An arginine on a helix of the target, an HPF/RaiA family ribosome-associated protein from Bacteroidota, meets two loops of the starting nanobody at once. It offers hydrogen bonds to the binder's backbone and a long flank to its nonpolar side chains.

Target sequence: MEILINSDNEVKMDQAGKDYFRAELQDSLKRFEDYVTRFEVYFSDETSNKDTPGDQKCVIEARIKGRNPEIVTSHASAQKAAFDASIDKIRTVLDRVIDQQRGH

Starting nanobody: QVQLVESGGGLVQPGGSLRLSCAASGFPDDGEVILSMGWFRQAPGQGLEAVAAIYIYSDKTYYADSVKGRFTISRDNSKNTLYLQMNSLRAEDTAVYYCAAEVLDLDGPFYSEDYWGQGTLVTVSS

In silico complex, binder last:
């Protein structure tokens, strides 16, 4: 299971920050490792694009074996909160996908 | 196909309470999944404001600062019914309140769409 952590120009994230979120994702989503080939995480700071203070965006894309990828997006005032919301959403998606593959 | 119907709005005095309900029907079975639900409001002449949200996997809740401690979002585990308990109401809470659901169609585009109810009016008069 491959995990890629990306940030845009407005989010400065060093390797330690990427390693932190990679570890958090691995721990949260490891039960899906037989179904997902790759997770891609995209962080962006949307504050300058809106009049909304503290608008952090986190997108998680799951590349699922044998089907189209699934993408979820969340916004929050902090990076960790946006990440946790997107983790919550991608878990919901993957649970449904696995149920479908098991003939549920 | 998902339909949201709000109820429970009305006229209330400052300091009073209301409980809004949102019944979800036309439900996603095979290819649709609800990721989150929430309440939004729009006061006259104002933009849309997010009030509260609940994430379906964890039931984790989020609130606007303006309503923290006064409003409680919850849902019925069995029936995709969303609630907003509004206590200690103030004049500035006067708005049309909308229920919304974030739905992902697993067989369609790989991004989610928001579905909205028609709104229910809450008036806090004084």
């Amino acid at each position: 299971m491959e995990i890629l952590i990306n940030s845009d120009n407005e989010v400065k994230m060093d390797q330690a920050g990427k390693d932190y979120f990679r570890a958090e994702l691995q721990d949260s989503l490891k039960r899906f490792e037989d179904y997902v080939t790759r997770f891609e995480v995209y962080f962006s700071d949307e504050t300058s694009n809106k009049d909304t203070p503290g608008d952090q965006k986190c997108v998680i894309e799951a590349r699922i074996k044998g089907r189209n990828p699934e993408i979820v997006t969340s916004h929050a005032s902090a990076q960790k909160a946006a990440f946790d919301a997107s983790i919550d959403k991608i878990r919901t998606v993957l649970d449904r996908v696995i149920d479908q593959q098991r003939g549920h | 196909q998902v339909q949201l119907v709000e109820s429970g709005g009305g006229l209330v005095q400052p300091g009073g309470s209301l409980r809004l309900s949102c019944a979800a029907s036309g439900f996603p079975d095979d290819g649709e999944v609800i990721l989150s639900m929430g309440w939004f409001r729009q006061a006259p002449g104002q933009g849309l404001e997010a009030v509260a949200a609940i994430y379906i996997y964890s039931d984790k809740t989020y609130y606007a600062d303006s309503v923290k401690g006064r409003f409680t979002i919850s849902r019925d585990n069995s029936k995709n019914t969303l609630y907003l308990q509004m206590n200690s109401l103030r004049a500035e809470d006067t708005a049309v309140y909308y229920c919304a659901a974030e739905v992902l169609d697993l067989d369609g585009p790989f991004y989610s769409e928001d579905y909205w109810g028609q709104g229910t009016l809450v008036t806090v008069s004084s």

Numbered sequentially along each chain, with no antibody scheme, that arginine is target R96. The binder's CDR1 lies against it, CDR2 covers the helix around target D88, and CDR3 reaches from the helix to the strand carrying target E70 and I71. Nothing here has been assayed, so all structures and effects on binding are a model's predictions. Each variant is made from the parent sequence, the best design so far, and replaces it only by scoring above it. Substitutions always refer to the binder.

The first variant carries G31S in CDR1, where the glycine only grazes target Q100. It scores above the starting design and becomes the parent sequence. The serine is just as marginal a contact, but neighboring binder D30 gains a backbone hydrogen bond to target R96. Serine is less flexible than glycine and may settle the loop into a useful shape.

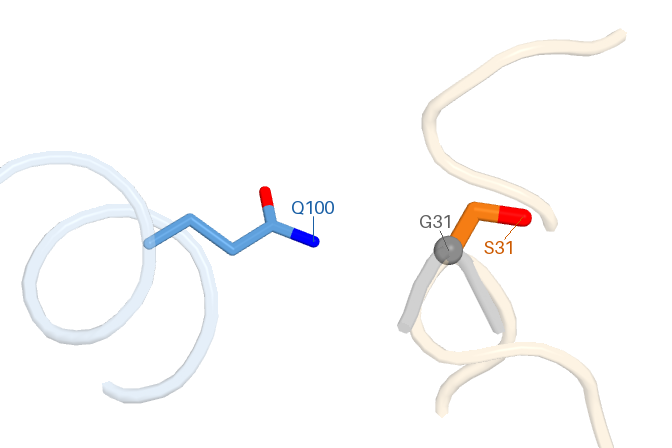
G31S near target Q100, with the old residue in gray, the new one in orange and the target in blue. Throughout, dashed lines are the polar contacts of just the one model drawn; the discussion ignores those that don't recur across predictions.

V33N, E102W and F110Q come together. In CDR1, binder V33 rests on target T92 and R96. In CDR3, E102 forms a salt bridge with target K89, and F110 covers target N68, P69 and I71. Computed binding goes down sharply, and the variant has no reliable placement on the target. Losing a charge pair while making two nonpolar contacts polar could explain this, though the effects cannot be separated.

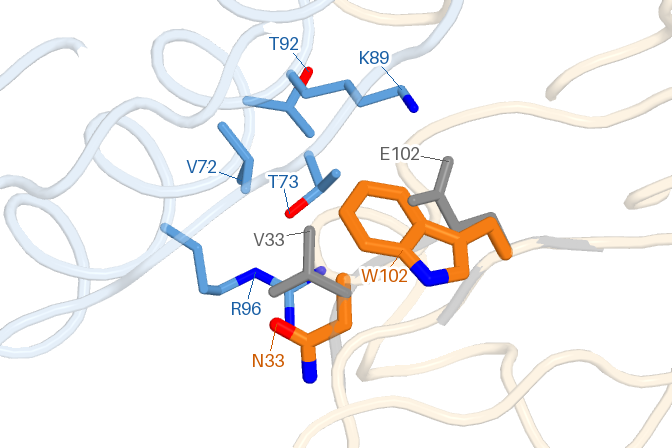
E102W and V33N overlaid on the parent's pose, near target K89, T92 and R96.

L106V shortens a CDR3 leucine that lies against target E70, R96 and V97 and hydrogen-bonds through its backbone to target R67. The variant scores level with the parent sequence and is not kept. Valine retains all of these but the E70 contact. Elsewhere, binder K60 gains a salt bridge to target D84, while contacts with target T92 and Q100 are lost. A smaller nonpolar side chain seems sufficient here.

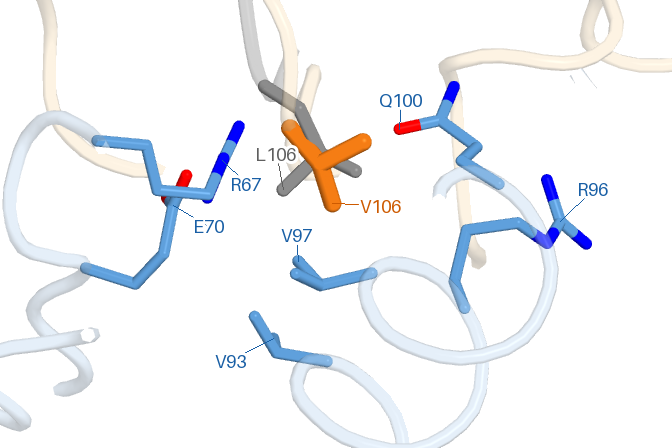
L106V among target R67, E70, R96 and V97.

The next variant pairs E32W in CDR1 with K60H in CDR2. Binder E32 makes a backbone hydrogen bond to target R96, and K60 just brushes target D84. Computed binding is essentially unchanged, so the parent sequence stands. Tryptophan keeps the backbone bond, which may be why so different a side chain is tolerated. Histidine finds no lasting contact, and CDR1 loses contacts with target T92 and Q100.

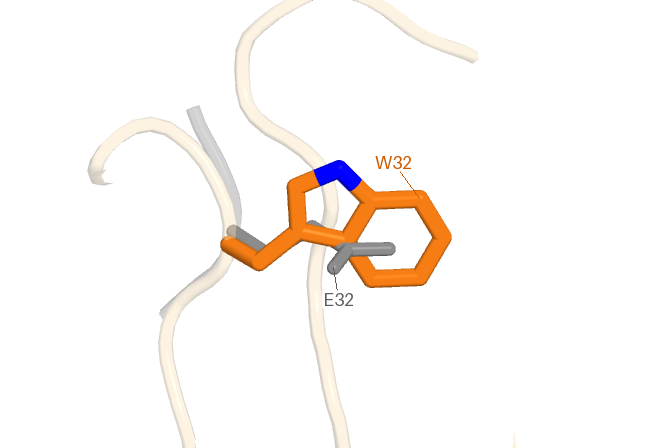
E32W, with no target residue near enough to be drawn.

D29K reverses the charge of a CDR1 residue that hardly reaches target R96. It is expected to bind about as well as the parent sequence and is set aside. Lysine stays equally peripheral, and binder D30 loses its backbone bond to target Q100. Charge at this edge of the interface appears to matter little.

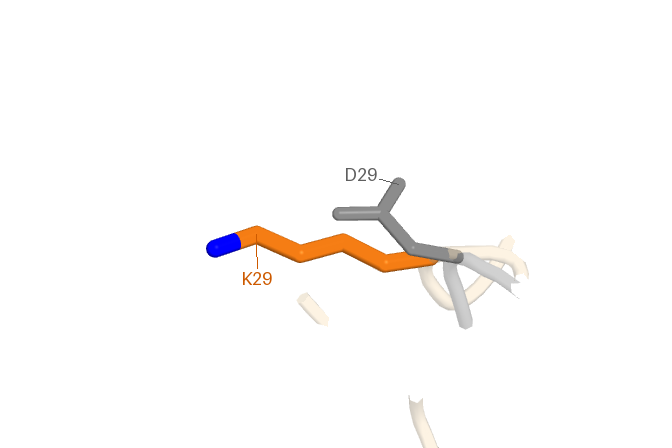
D29K, shown without target residues because none lies close enough.

I56Y and Y57D in CDR2 are combined with F110L. Binder I56 skims target D88 and T92, and F110 covers target N68, P69 and I71. Binder Y57 hydrogen-bonds to target R31, lies against target D88, R91 and T92, and bonds to that aspartate and threonine through its backbone. The variant scores far below the parent sequence, with no dependable pose. One plausible cause is that aspartate removes a broad ring and brings negative charge close to target D88.

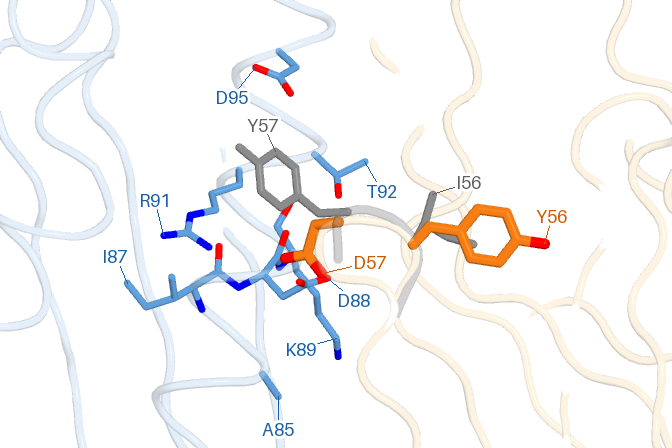
Y57D and I56Y overlaid on the parent's pose, near target D88, R91 and T92.

E32T, I56L and Y57T alter the residue whose backbone bonds to target R96, the isoleucine at the fringe of target D88 and T92, and the tyrosine spanning target R31 and the helix. This variant is expected to be a much weaker binder, and its contacts cannot be assigned with confidence. Replacing binder Y57 is a suspect again, since threonine has far less reach and surface, but the other substitutions may contribute.

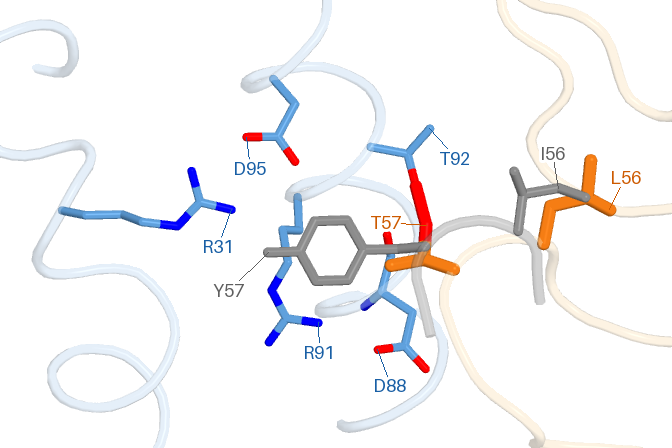
Y57T and I56L with target R31, D88, R91 and T92.

Another variant carries L35H in CDR1 with L106Y and Y111F in CDR3. Binder L35 sits against target K89 and T92, L106 against target E70, R96 and V97, and Y111 only lightly against target I71. Computed binding falls steeply, and no clear pose emerges. Histidine may be too polar for the first leucine's place, or tyrosine too bulky for the second's.

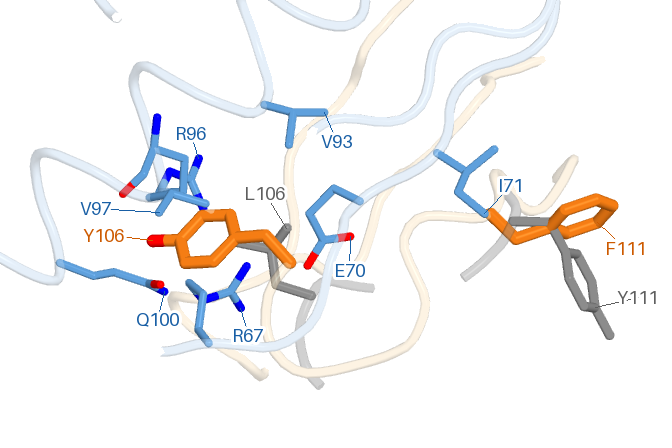
L106Y and Y111F overlaid on the parent's pose, near target E70, I71, R96 and V97.

L35K and L104I change the leucine beside target K89 and T92 and a CDR3 leucine that touches target V93. The pair scores far below the parent sequence, leaving the binding geometry unresolved. Repulsion between the new lysine and target K89 is a reasonable guess, although isoleucine's different branching could also fit poorly.

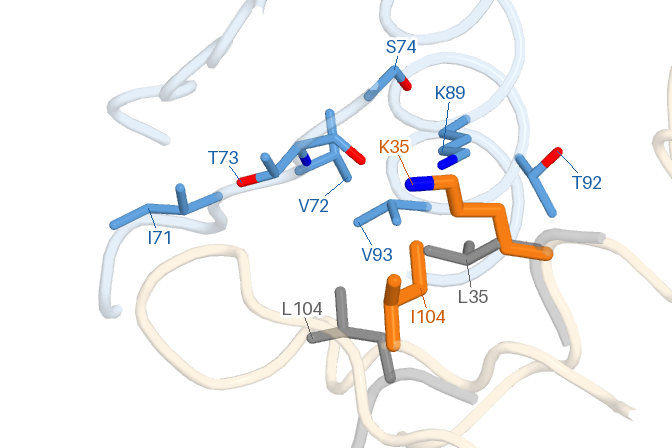
L35K and L104I overlaid on the parent's pose, near target K89, T92 and V93.

L104Y and F110M both fall in CDR3, where the leucine touches target V93 and the phenylalanine covers target N68, P69 and I71. Computed binding goes up, and both substitutions enter the parent sequence. Tyrosine keeps target V93, extends across target E70 and I71, and hydrogen-bonds to that glutamate and to the isoleucine's backbone. Methionine still covers target P69 and I71. Binder Y57 lets go of target T92, and binder L106 of target R67. The tyrosine's new hold on the strand probably outweighs these losses, but its effect is not isolated from the methionine's.

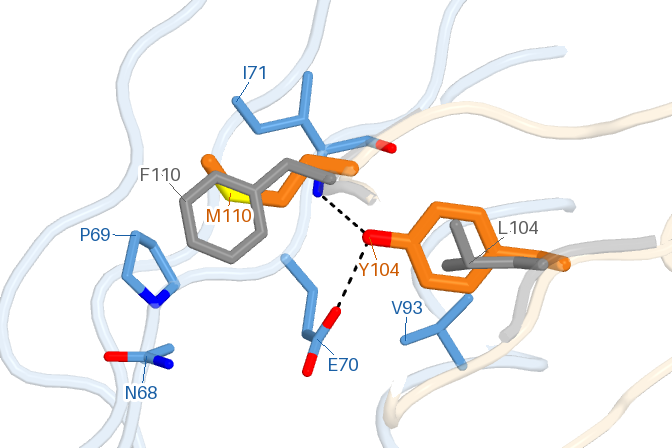
L104Y and F110M with target P69, E70, I71 and V93.

L106N puts an amide in place of the leucine lying on target E70, R96 and V97. The result is expected to be a far weaker binder. Asparagine makes a backbone bond to target R67 but packs only against target V97, and binder E32 loses its bond to target R96. Since the smaller valine is tolerated here, polarity is a likelier problem than size.

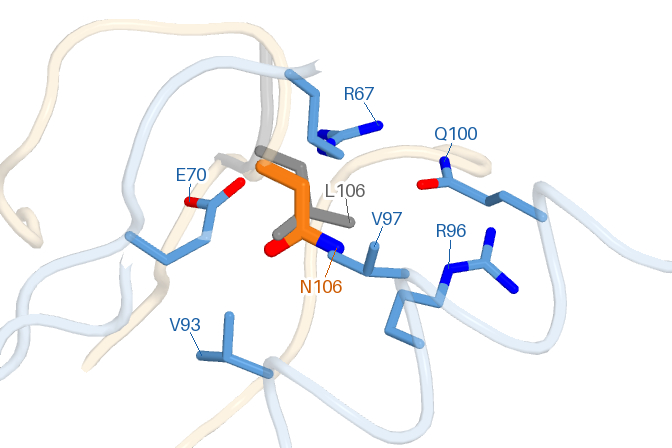
L106N among target R67, E70, R96 and V97.

Y57P and Y104L replace two tyrosines, the first engaging target R31, D88 and R91, the second target E70, I71 and V93. The variant scores far below the parent sequence and cannot be placed reliably. Leucine lacks the hydroxyl for bonding to the strand, yet earlier designs hold a pose with it. That casts suspicion on proline, which removes both a ring and a backbone NH and may distort CDR2.

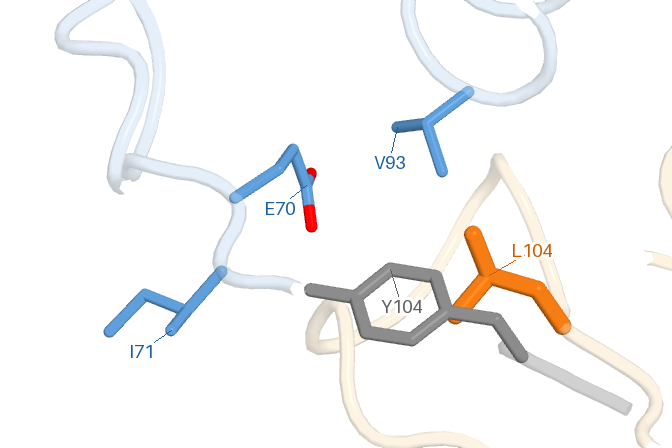
Y104L overlaid on the parent's pose, with target E70, I71 and V93.

D29S, L106V and D107G are tried together. Binder D29 is barely within reach of target R96, L106 lies on target E70, R96 and V97, and its CDR3 neighbor D107 has no stable partner. This variant scores above the parent sequence and takes its place. Serine remains peripheral, valine sits on target V93, R96 and V97, and glycine makes a backbone hydrogen bond to target E70. Binder D30 loses its bond to target Q100. Glycine may let the loop approach the glutamate while removing a like charge. L106V alone is neutral in an earlier background, but no single substitution can be credited here.

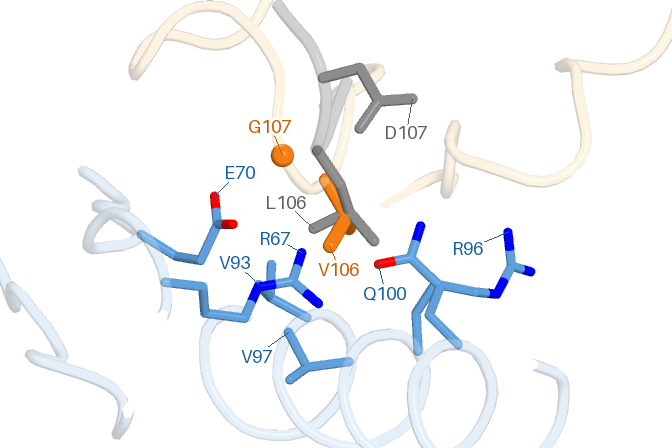
L106V and D107G with target E70, V93, R96 and V97.

E102H replaces the CDR3 glutamate that leans on target K89 and forms a salt bridge with it. Computed binding goes down by a wide margin. The nanobody adopts a different pose, in which histidine hydrogen-bonds to target D14, outside the original site. Histidine cannot supply a negative charge, so the result suggests that the salt bridge helps position the whole binder.

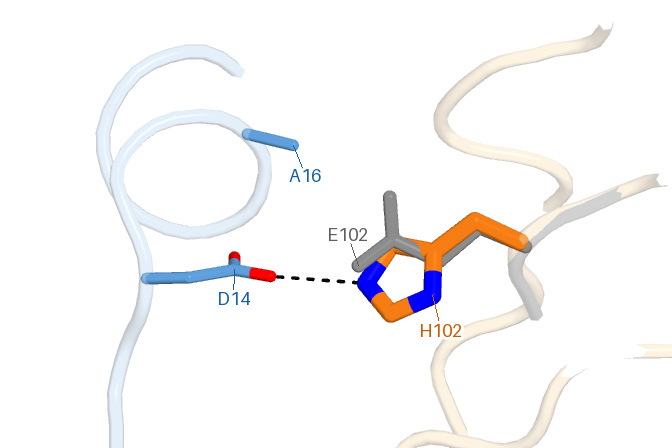
E102H near target D14 and A16, with the parent binder overlaid on the variant's pose.

Y57N and V106T change the tyrosine at target R31, D88 and R91 and the valine at target V93, R96 and V97. This combination is expected to be a much weaker binder. New hydrogen bonds do form, from asparagine to target R91 and D95 and from threonine to target R67 and Q100. However, the contacts these positions made with target R31, D88 and V93 disappear, as do the backbone bonds of binder S58 and G107. The new polar contacts apparently fail to repay what they displace.

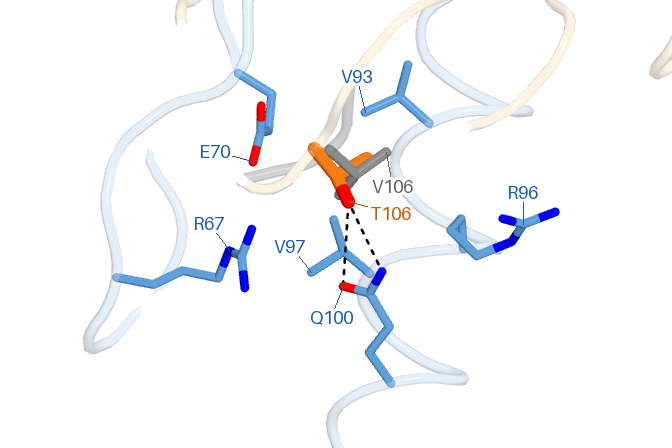
V106T among target R67, V93, R96, V97 and Q100.

E32D shortens the residue whose backbone bonds to target R96, while Y104F removes the hydroxyl from the tyrosine contacting target E70, I71 and V93. The variant scores far below the parent sequence. Aspartate preserves the backbone bond, whereas phenylalanine touches only target V93 and loses the strand. The missing hydroxyl is the likelier cause, though E32D is not tested alone.

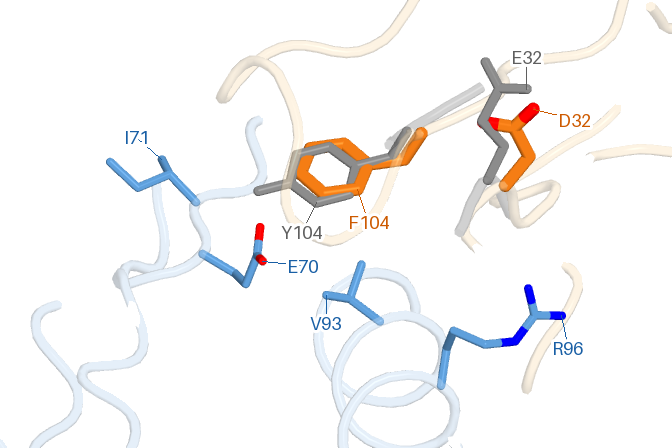
Y104F and E32D with target E70, I71, V93 and R96.

The best design overall carries D29S, G31S, L104Y, L106V, D107G and F110M. Its interface is modelled with confidence, and it is expected to be a far stronger binder than the starting nanobody.

Final sequence: QVQLVESGGGLVQPGGSLRLSCAASGFPSDSEVILSMGWFRQAPGQGLEAVAAIYIYSDKTYYADSVKGRFTISRDNSKNTLYLQMNSLRAEDTAVYYCAAEVYDVGGPMYSEDYWGQGTLVTVSS

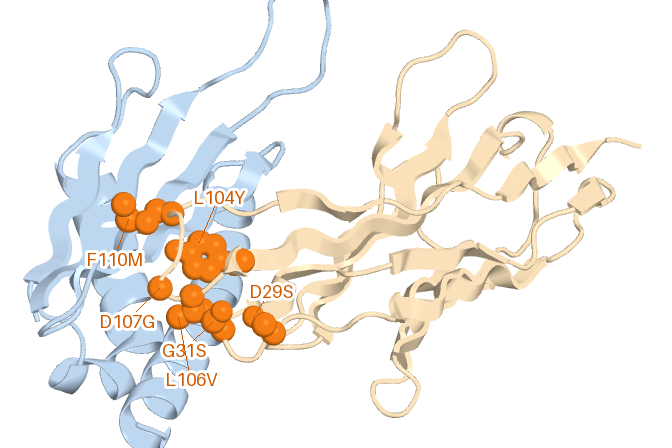
The final complex, with the target in pale blue, the binder in pale orange and side chains that differ from the start as orange spheres.

Against this target, the predictions favor a binder that holds both the helix and the adjacent strand. On the helix, they favor a glutamate at binder position 102 opposite target K89, and a tyrosine at 57 reaching target R31, D88 and R91. Binder V33 and L35 add nonpolar packing, though they are changed only in combinations, while Y55 and S58 make contacts that no variant tests. Binder position 106 suits a modest aliphatic side chain, leucine or valine, against target R96 and V97.

On the strand, the favored arrangement is a tyrosine at binder position 104, whose hydroxyl can bond to target E70 and the I71 backbone, together with glycine at 107 and methionine at 110. The edge of CDR1 works mainly through its backbone, so positions 29 and 32 accept some very different side chains, while serine is preferred to glycine at 31. The predictions argue against removing the salt bridge, replacing the tyrosine at 57 or 104, or putting polar side chains at 33, 35 or 106, even where they offer new hydrogen bonds.